# Shaping a minibinder against a RelE/ParE family toxin

The target is a RelE/ParE family toxin from a type II toxin-antitoxin system of Pseudomonadota. The site spans helices bearing both hydrophobic and charged side chains, a strand and an adjoining loop.

Target sequence: MKAGATIWAVRVTNTARDDFRCIIGWSALQFGKRQARIDADTLSAAVQELMAGPTLCGVQARDDIAAGILTLHVARNGRTGRHFVMFQVAQQHRHVIDVLRILHEAMDLPRHMSSFMRDA

Starting 65-residue minibinder: NEIAELLALLEKIKDEAYRLKDEGKDKELREYLTYLQKEAAKDPGPFGRSLGTNVQLIADAAAAQ

Structure prediction before any mutation:
């Protein structure tokens, strides 16, 4: 954050919003409203940190999924969680990040992820 | 700094949104979040876009509960 003074615009795709809603809805059903709000804070805090740009500490390049794909795990700055934010730098706009998915860490392996990203 | 100011603003918005939700004031919550989206859209730069994105996530979180 302090290394980059430039604030980046963070856009969240409809697919990533669907991911977010599903995660929070499931958390609310399993653990109640209070825990779901904690989980929402955790996921959104990771998204918010991307305003510092794609060189934020903790960002991993995932060109193995597709060229230009990056991830940030949400378990940071004292927060716990088991998801990561999958994003890319928008090519047509200066200082814009597109959040593509929010996925459980156990799901970063599947071929359906690679097929989804390559065919989309 | 600007990011810190945005984060503080988002915390206040979240607190108010969750208070309205907890009080069963769903109409007022919808109107509040709609107003904030309109205000965010007036700033096309990174601050306004990031505000709009996060207000939408707050709305999604409240709706999912």
């Amino acid at each position: 954050m302090k290394a980059g003074a430039t604030i980046w615009a963070v856009r969240v795709t409809n697919t990533a919003r669907d991911d977010f809603r599903c995660i929070i809805g499931w958390s609310a059903l399993q653990f109640g409203k209070r825990q779901a709000r904690i989980d929402a804070d955790t996921l959104s805090a990771a998204v918010q940190e991307l305003m510092a740009g794609p060189t934020l500490c903790g960002v991993q390049a995932r060109d193995d999924i597709a060229a230009g794909i990056l991830t940030l795990h949400v378990a940071r700055n004292g927060r716990t969680g088991r998801h990561f934010v999958m994003f890319q730098v928008a090519q047509q706009h200066r200082h814009v990040i597109d959040v593509l998915r929010i996925l459980h860490e156990a799901m970063d392996l599947p071929r359906h992820m690679s097929s989804f990203m390559r065919d989309a | 700094n600007e990011i810190a100011e945005l984060l503080a603003l988002l915390e206040k918005i979240k607190d108010e949104a969750y208070r309205l939700k907890d009080e069963g004031k769903d109409k007022e919550l919808r109107e509040y979040l709609t107003y904030l989206q309109k205000e965010a859209a007036k700033d096309p730069g990174p601050f306004g876009r990031s505000l709009g994105t996060n207000v939408q996530l707050i709305a999604d979180a409240a709706a999912a509960q």

All structures and binding outcomes here come from computation, not measurement. Each mutant is built from and compared with the working design, the best so far. Substitutions are always in the binder, whose helices 1 and 3 face the toxin.

## Mutant 1

What does p.Ser50Tyr + p.Thr53Phe do in helix 3?

Prediction: The modelled interface deteriorates. Ser50 and Thr53 hydrogen-bond to the backbone of target Trp8 and Val10, respectively. The aromatic replacements rest against the target but give up those bonds, a plausible cost.

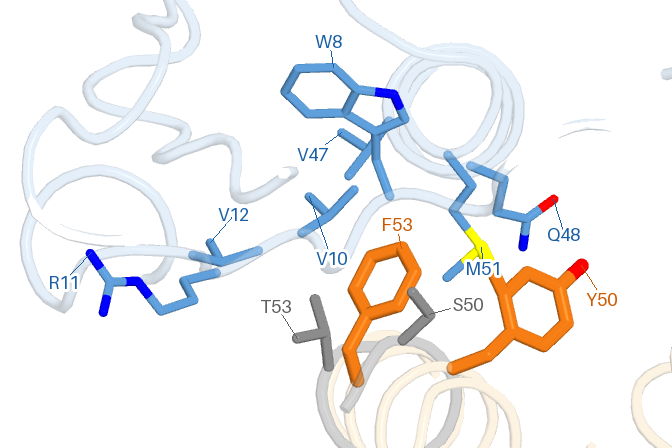
Close-up of p.Ser50Tyr + p.Thr53Phe with target Trp8, Val10 and Met51, showing old side chains in gray, new ones in orange and target residues in blue. The close-ups each come from a single predicted structure, whose polar contacts are dashed; the discussion ignores those that don't recur across predictions.

## Mutant 2

How does p.Leu57Phe fare in helix 3?

Prediction: It is tolerated, but not kept. Like leucine, phenylalanine meets target Phe20 and Val47, and it also reaches target Val12 and Ser44. Either side chain seems to suit this hydrophobic patch.

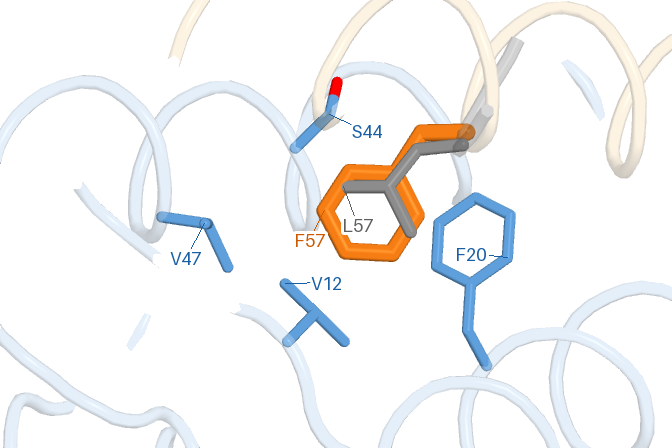
p.Leu57Phe with target Val12, Phe20, Ser44 and Val47.

## Mutant 3

What follows from p.Gln56Trp + p.Leu57Trp in helix 3?

Prediction: This is a far poorer predicted binder. Gln56 lies against target Arg17, and Leu57 against the hydrophobic patch. The tryptophans may be too bulky, but the mutant cannot be placed reliably.

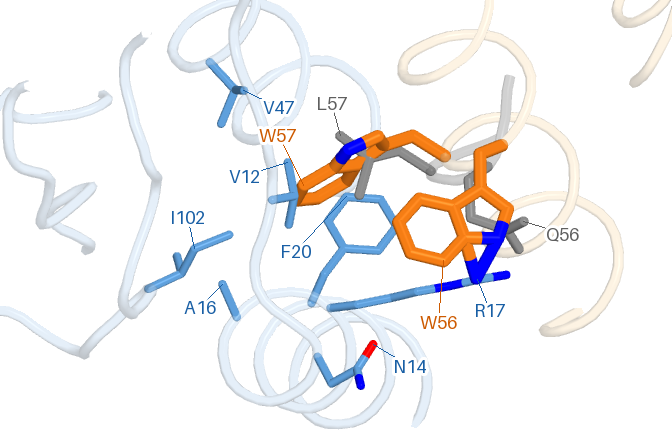
p.Gln56Trp + p.Leu57Trp with target Arg17, Phe20 and Val47.

## Mutant 4

How does helix 3 respond to p.Pro46Met + p.Thr53Arg?

Prediction: The pair is expected to hurt badly. Pro46 ordinarily sits against target Ile7, Trp8 and Ala9, while Thr53 bonds to the strand. The mutant's binding position is uncertain, leaving the cause unresolved.

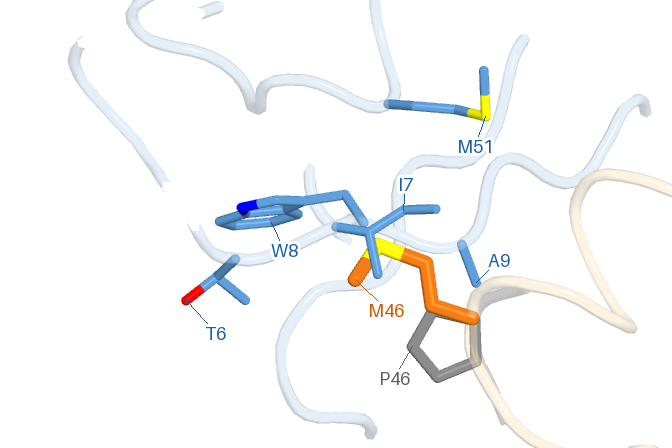
p.Pro46Met overlaid on the earlier pose, with target Ile7, Trp8 and Ala9.

## Mutant 5

What about p.Glu2Leu + p.Asp22Trp in helix 1?

Prediction: The mutant is far inferior by the score. Leu2 only grazes target Ile7, where Glu2 rests, and Trp22 forfeits salt bridges to target Lys33 and Arg37. Losing that charge pairing probably contributes.

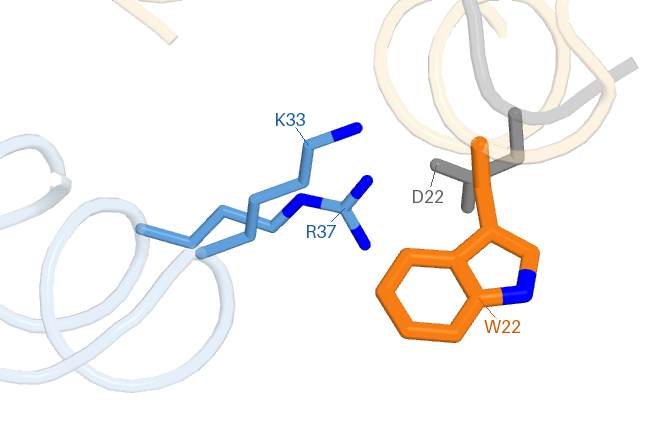
p.Asp22Trp with target Lys33 and Arg37.

## Mutant 6

What happens with p.Leu7Asp + p.Arg49Asn, in helices 1 and 3?

Prediction: The modelled interface improves, and this becomes the working design. Asp7 largely surrenders leucine's contact with target Gln48. Asn49 stays against target Ala9 and adds a hydrogen bond to the backbone of target Val10. A short amide may suit the strand's edge, though neither substitution is tested alone.

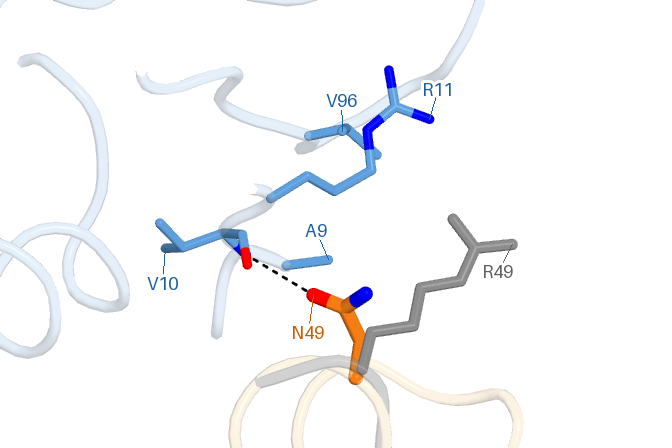
p.Arg49Asn with target Ala9, Val10 and Arg11.

## Mutant 7

What does p.Tyr18His change in helix 1?

Prediction: The score hardly moves, so Tyr18 stays. Either ring lies against target Arg37. Salt bridges to target Asp41 and Lys33 disappear, perhaps offset by new contacts with target Ile7 and Trp8.

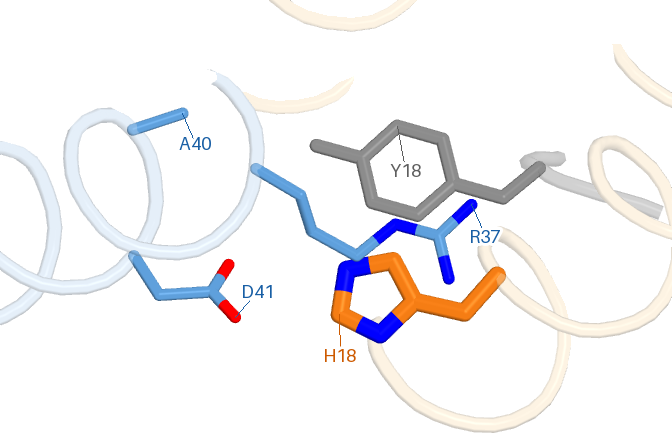
p.Tyr18His with target Arg37, Ala40 and Asp41.

## Mutant 8

How does p.Ser50Asn fare in helix 3?

Prediction: It is advantageous in the model and joins the working design. Asn50 keeps serine's contact with target Met51 and hydrogen-bonds to the backbone of target Trp8 and Val10. Its amide, both donor and acceptor, probably spans groups that serine cannot.

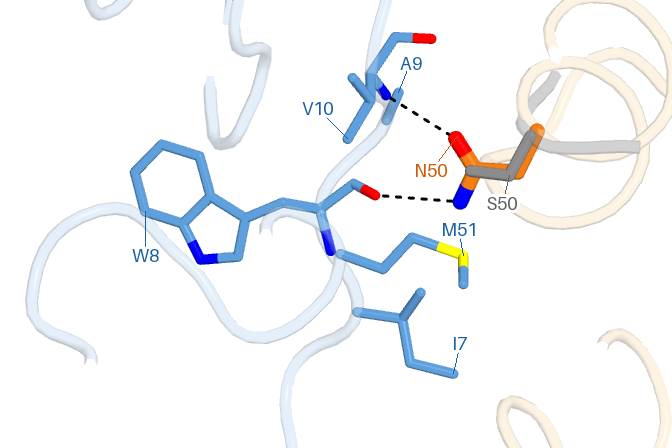
p.Ser50Asn with target Trp8, Val10 and Met51.

## Mutant 9

What comes of p.Asp22Gln + p.Gln56Ala, in helices 1 and 3?

Prediction: The result is a poorer predicted binder. Neutral Gln22 loses the salt bridges to target Lys33 and Arg37, and short Ala56 scarcely reaches target Arg17. Either loss could matter.

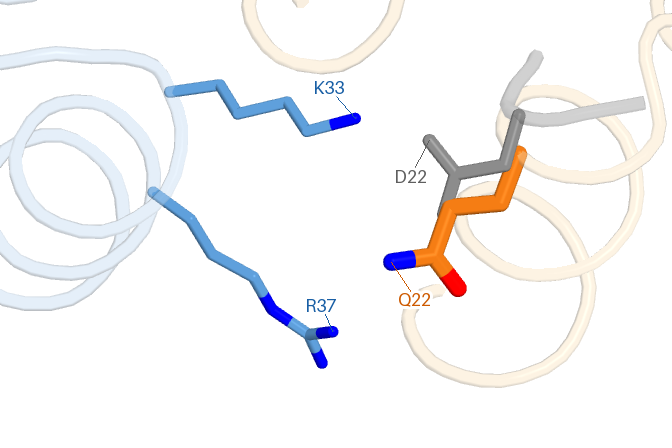
p.Asp22Gln with target Lys33 and Arg37.

## Mutant 10

What is the effect of p.Asn54Ala in helix 3?

Prediction: It is tolerated, though not adopted. Alanine gives up a hydrogen bond and most contact with target Gln48, suggesting that this pairing is dispensable.

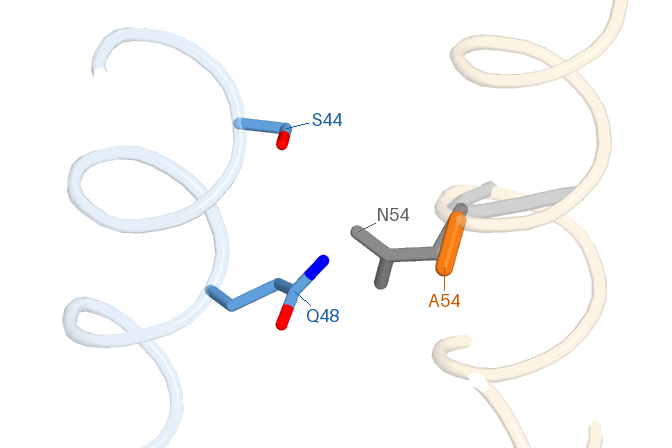
p.Asn54Ala with target Ser44 and Gln48.

## Mutant 11

How does helix 3 take p.Asn49Tyr + p.Ala64Arg?

Prediction: The modelled interface deteriorates sharply. Tyr49 leans on target Val10 and Arg11, but binder positions 49 and 53 lose their hydrogen bonds to the strand. Arg64 retains alanine's contacts while bringing positive charge beside target Arg21, which probably repels it.

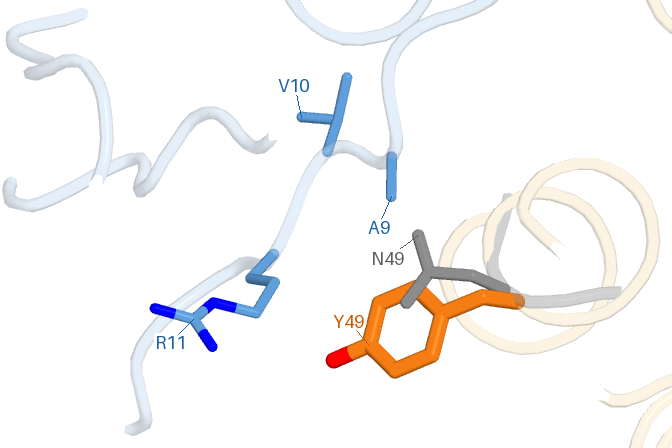
p.Asn49Tyr with target Ala9, Val10 and Arg11.

## Mutant 12

What does p.Lys14Glu + p.Asp22Ile do in helix 1?

Prediction: It is expected to be severely damaging. No trustworthy arrangement emerges. In the earlier one, Glu14 would face like-charged target Asp41, and Ile22 could not form aspartate's salt bridges, so charge mismatch is a reasonable guess.

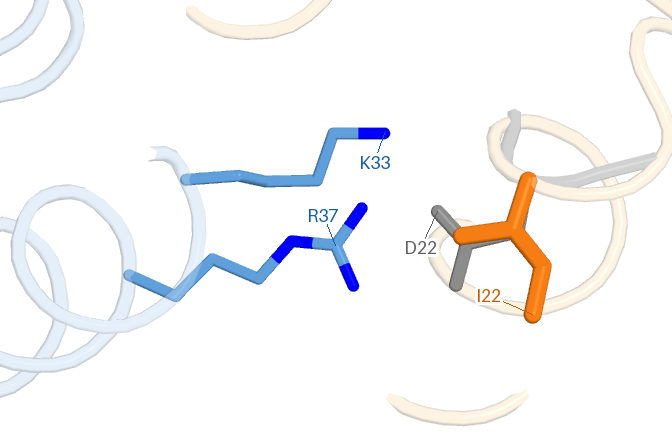
p.Asp22Ile overlaid on the earlier pose, with target Lys33 and Arg37.

## Mutant 13

Where does p.Glu2Asp + p.Thr53Phe rank?

Prediction: It is about level with the working design, which stays. Asp2 lets go of target Ile7. Phe53 trades a backbone hydrogen bond for contact with target Val10, Val12, Val47 and Met51, which may compensate. This casts suspicion on Tyr50 in mutant 1, although the backgrounds differ.

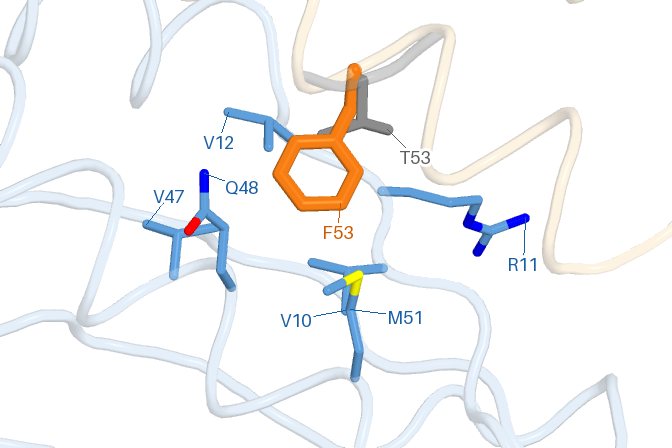
p.Thr53Phe with target Val10, Val12, Val47 and Met51.

## Mutant 14

And what of p.Glu2Asp + p.Leu57Phe?

Prediction: Modelled binding is essentially unchanged, and neither is kept. Asp2 again leaves target Ile7. Phe57 covers more of the hydrophobic patch, possibly balanced by the loss of binder Asp60's salt bridge to target Arg21.

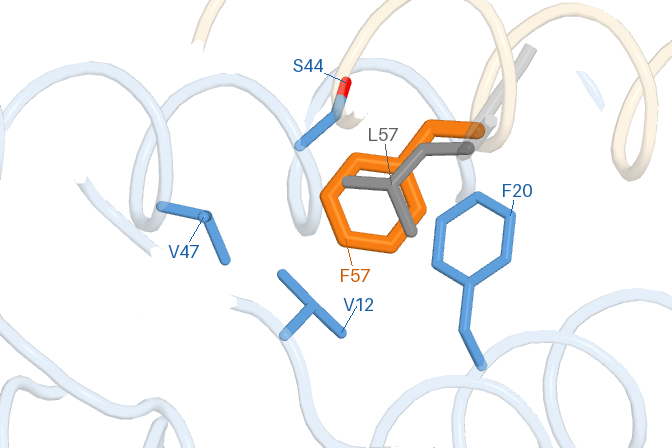
p.Leu57Phe with target Val12, Phe20, Ser44 and Val47.

## Mutant 15

How does p.Lys14Ala + p.Ala63Gln fare, in helices 1 and 3?

Prediction: The pair is tolerated, without being carried forward. Ala14 drops the salt bridge to target Asp41, which therefore seems optional. Binder position 63 makes no lasting contact either way.

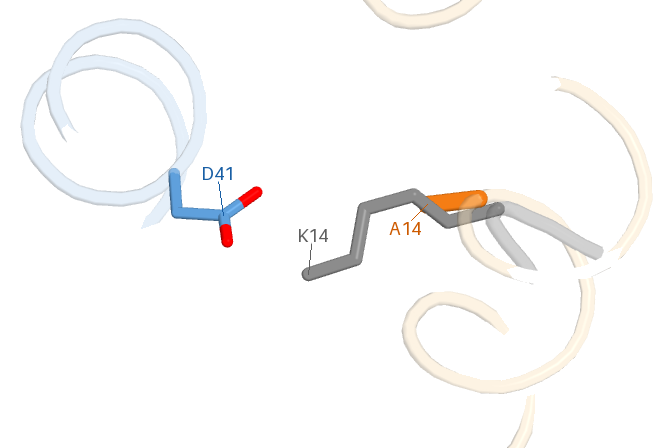
p.Lys14Ala with target Asp41.

## Mutant 16

What follows from p.Gln56Asp in helix 3?

Prediction: It is expected neither to help nor to hurt, so Gln56 remains. Aspartate keeps the contact with target Arg17 and adds a salt bridge. Contacts fade at binder Ala61 and Ala64, perhaps cancelling any benefit.

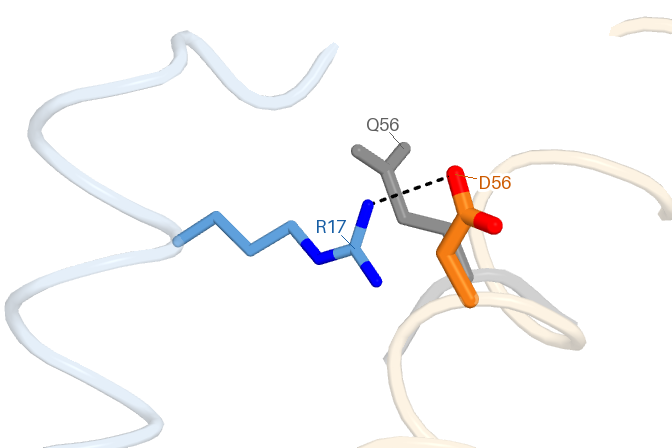
p.Gln56Asp with target Arg17.

## Mutant 17

What happens with p.Ile3Trp + p.Asn49Ile, in helices 1 and 3?

Prediction: This is a comparable predicted binder and is set aside. Trp3 keeps target Met51 but exchanges target Ile7 for target Gln48 and Glu49. Ile49 touches target Ala9 without bonding to the backbone, so that bond is either dispensable or compensated for.

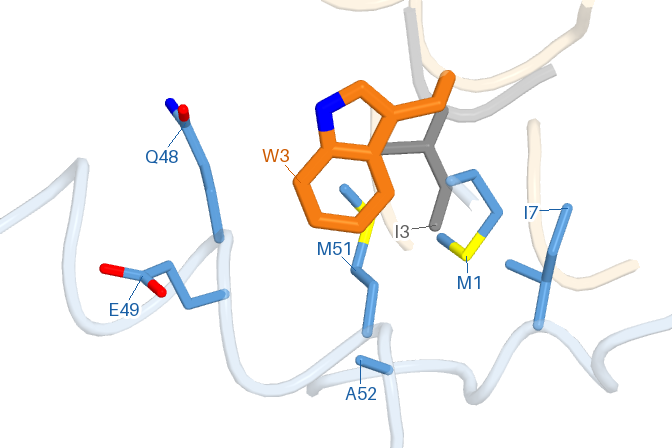
p.Ile3Trp with target Ile7, Gln48, Glu49 and Met51.

## Mutant 18

How does helix 1 respond to p.Tyr18Glu + p.Lys21Tyr?

Prediction: The score holds steady, as does the working design. Glu18 adds a salt bridge to target Arg37. Tyr21, replacing a lysine that hardly meets the toxin, hydrogen-bonds to target Lys33, which loses its bridge to binder Asp22. The interactions seem mostly redistributed.

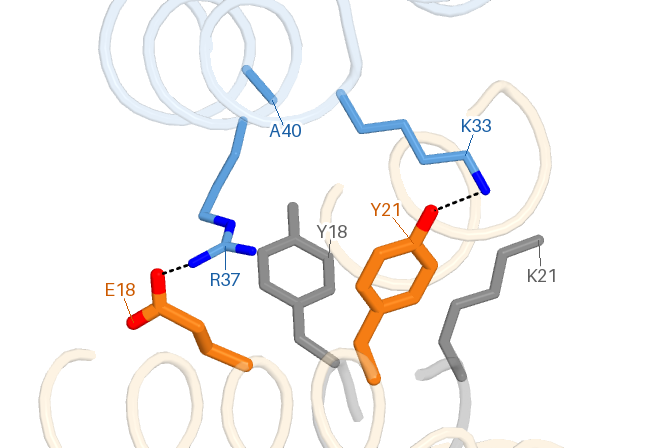
p.Tyr18Glu + p.Lys21Tyr with target Lys33 and Arg37.

## Mutant 19

What does p.Leu57Lys do in helix 3?

Prediction: It is expected to hurt greatly. The complex cannot be modelled with confidence, but putting a charge where leucine meets target Phe20 and Val47 would probably be costly.

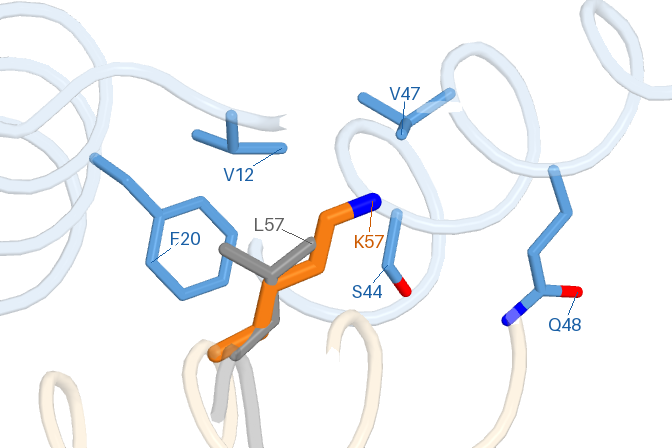
p.Leu57Lys overlaid on the earlier pose, with target Phe20 and Val47.

## What this target wants

The best design is mutant 8, carrying p.Leu7Asp + p.Arg49Asn + p.Ser50Asn. It is a far better predicted binder than the start, with a confidently modelled interface.

Final sequence: NEIAELDALLEKIKDEAYRLKDEGKDKELREYLTYLQKEAAKDPGPFGNNLGTNVQLIADAAAAQ

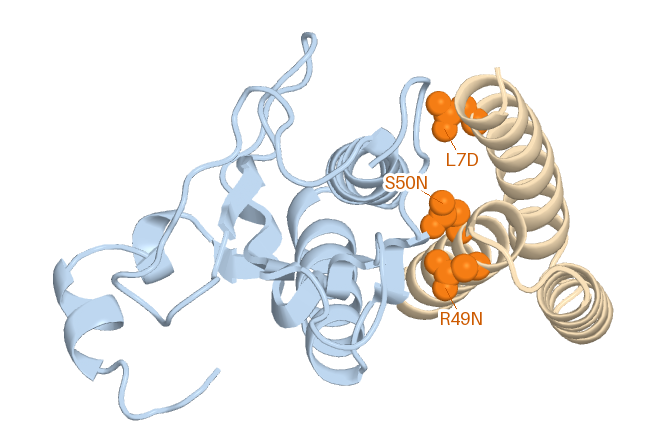
The final complex, with the target pale blue, the binder pale orange and side chains differing from the start as orange spheres.

The predictions favor short polar side chains where helix 3 meets the backbone of target Trp8 and Val10. Binder Asn50 has the clearest support. Asn49 and Thr53 join that network, although isoleucine and phenylalanine, respectively, are tolerated in particular pairs.

They also favor leucine or phenylalanine at binder position 57, against target Phe20 and Val47, and aspartate at position 22, facing target Lys33 and Arg37. Every mutant lacking Asp22 ranks lower, though each carries another substitution. Binder Asp60 pairs with target Arg17 and Arg21 but is untested, while the contacts of binder Lys14 and Asn54 appear expendable.

Above all, the predictions argue against lysine at position 57. With less certainty, since these substitutions come in pairs, they discourage tyrosine at 49 or 50, tryptophans at 56 and 57, methionine at 46 with arginine at 53, and arginine at 64 beside target Arg21.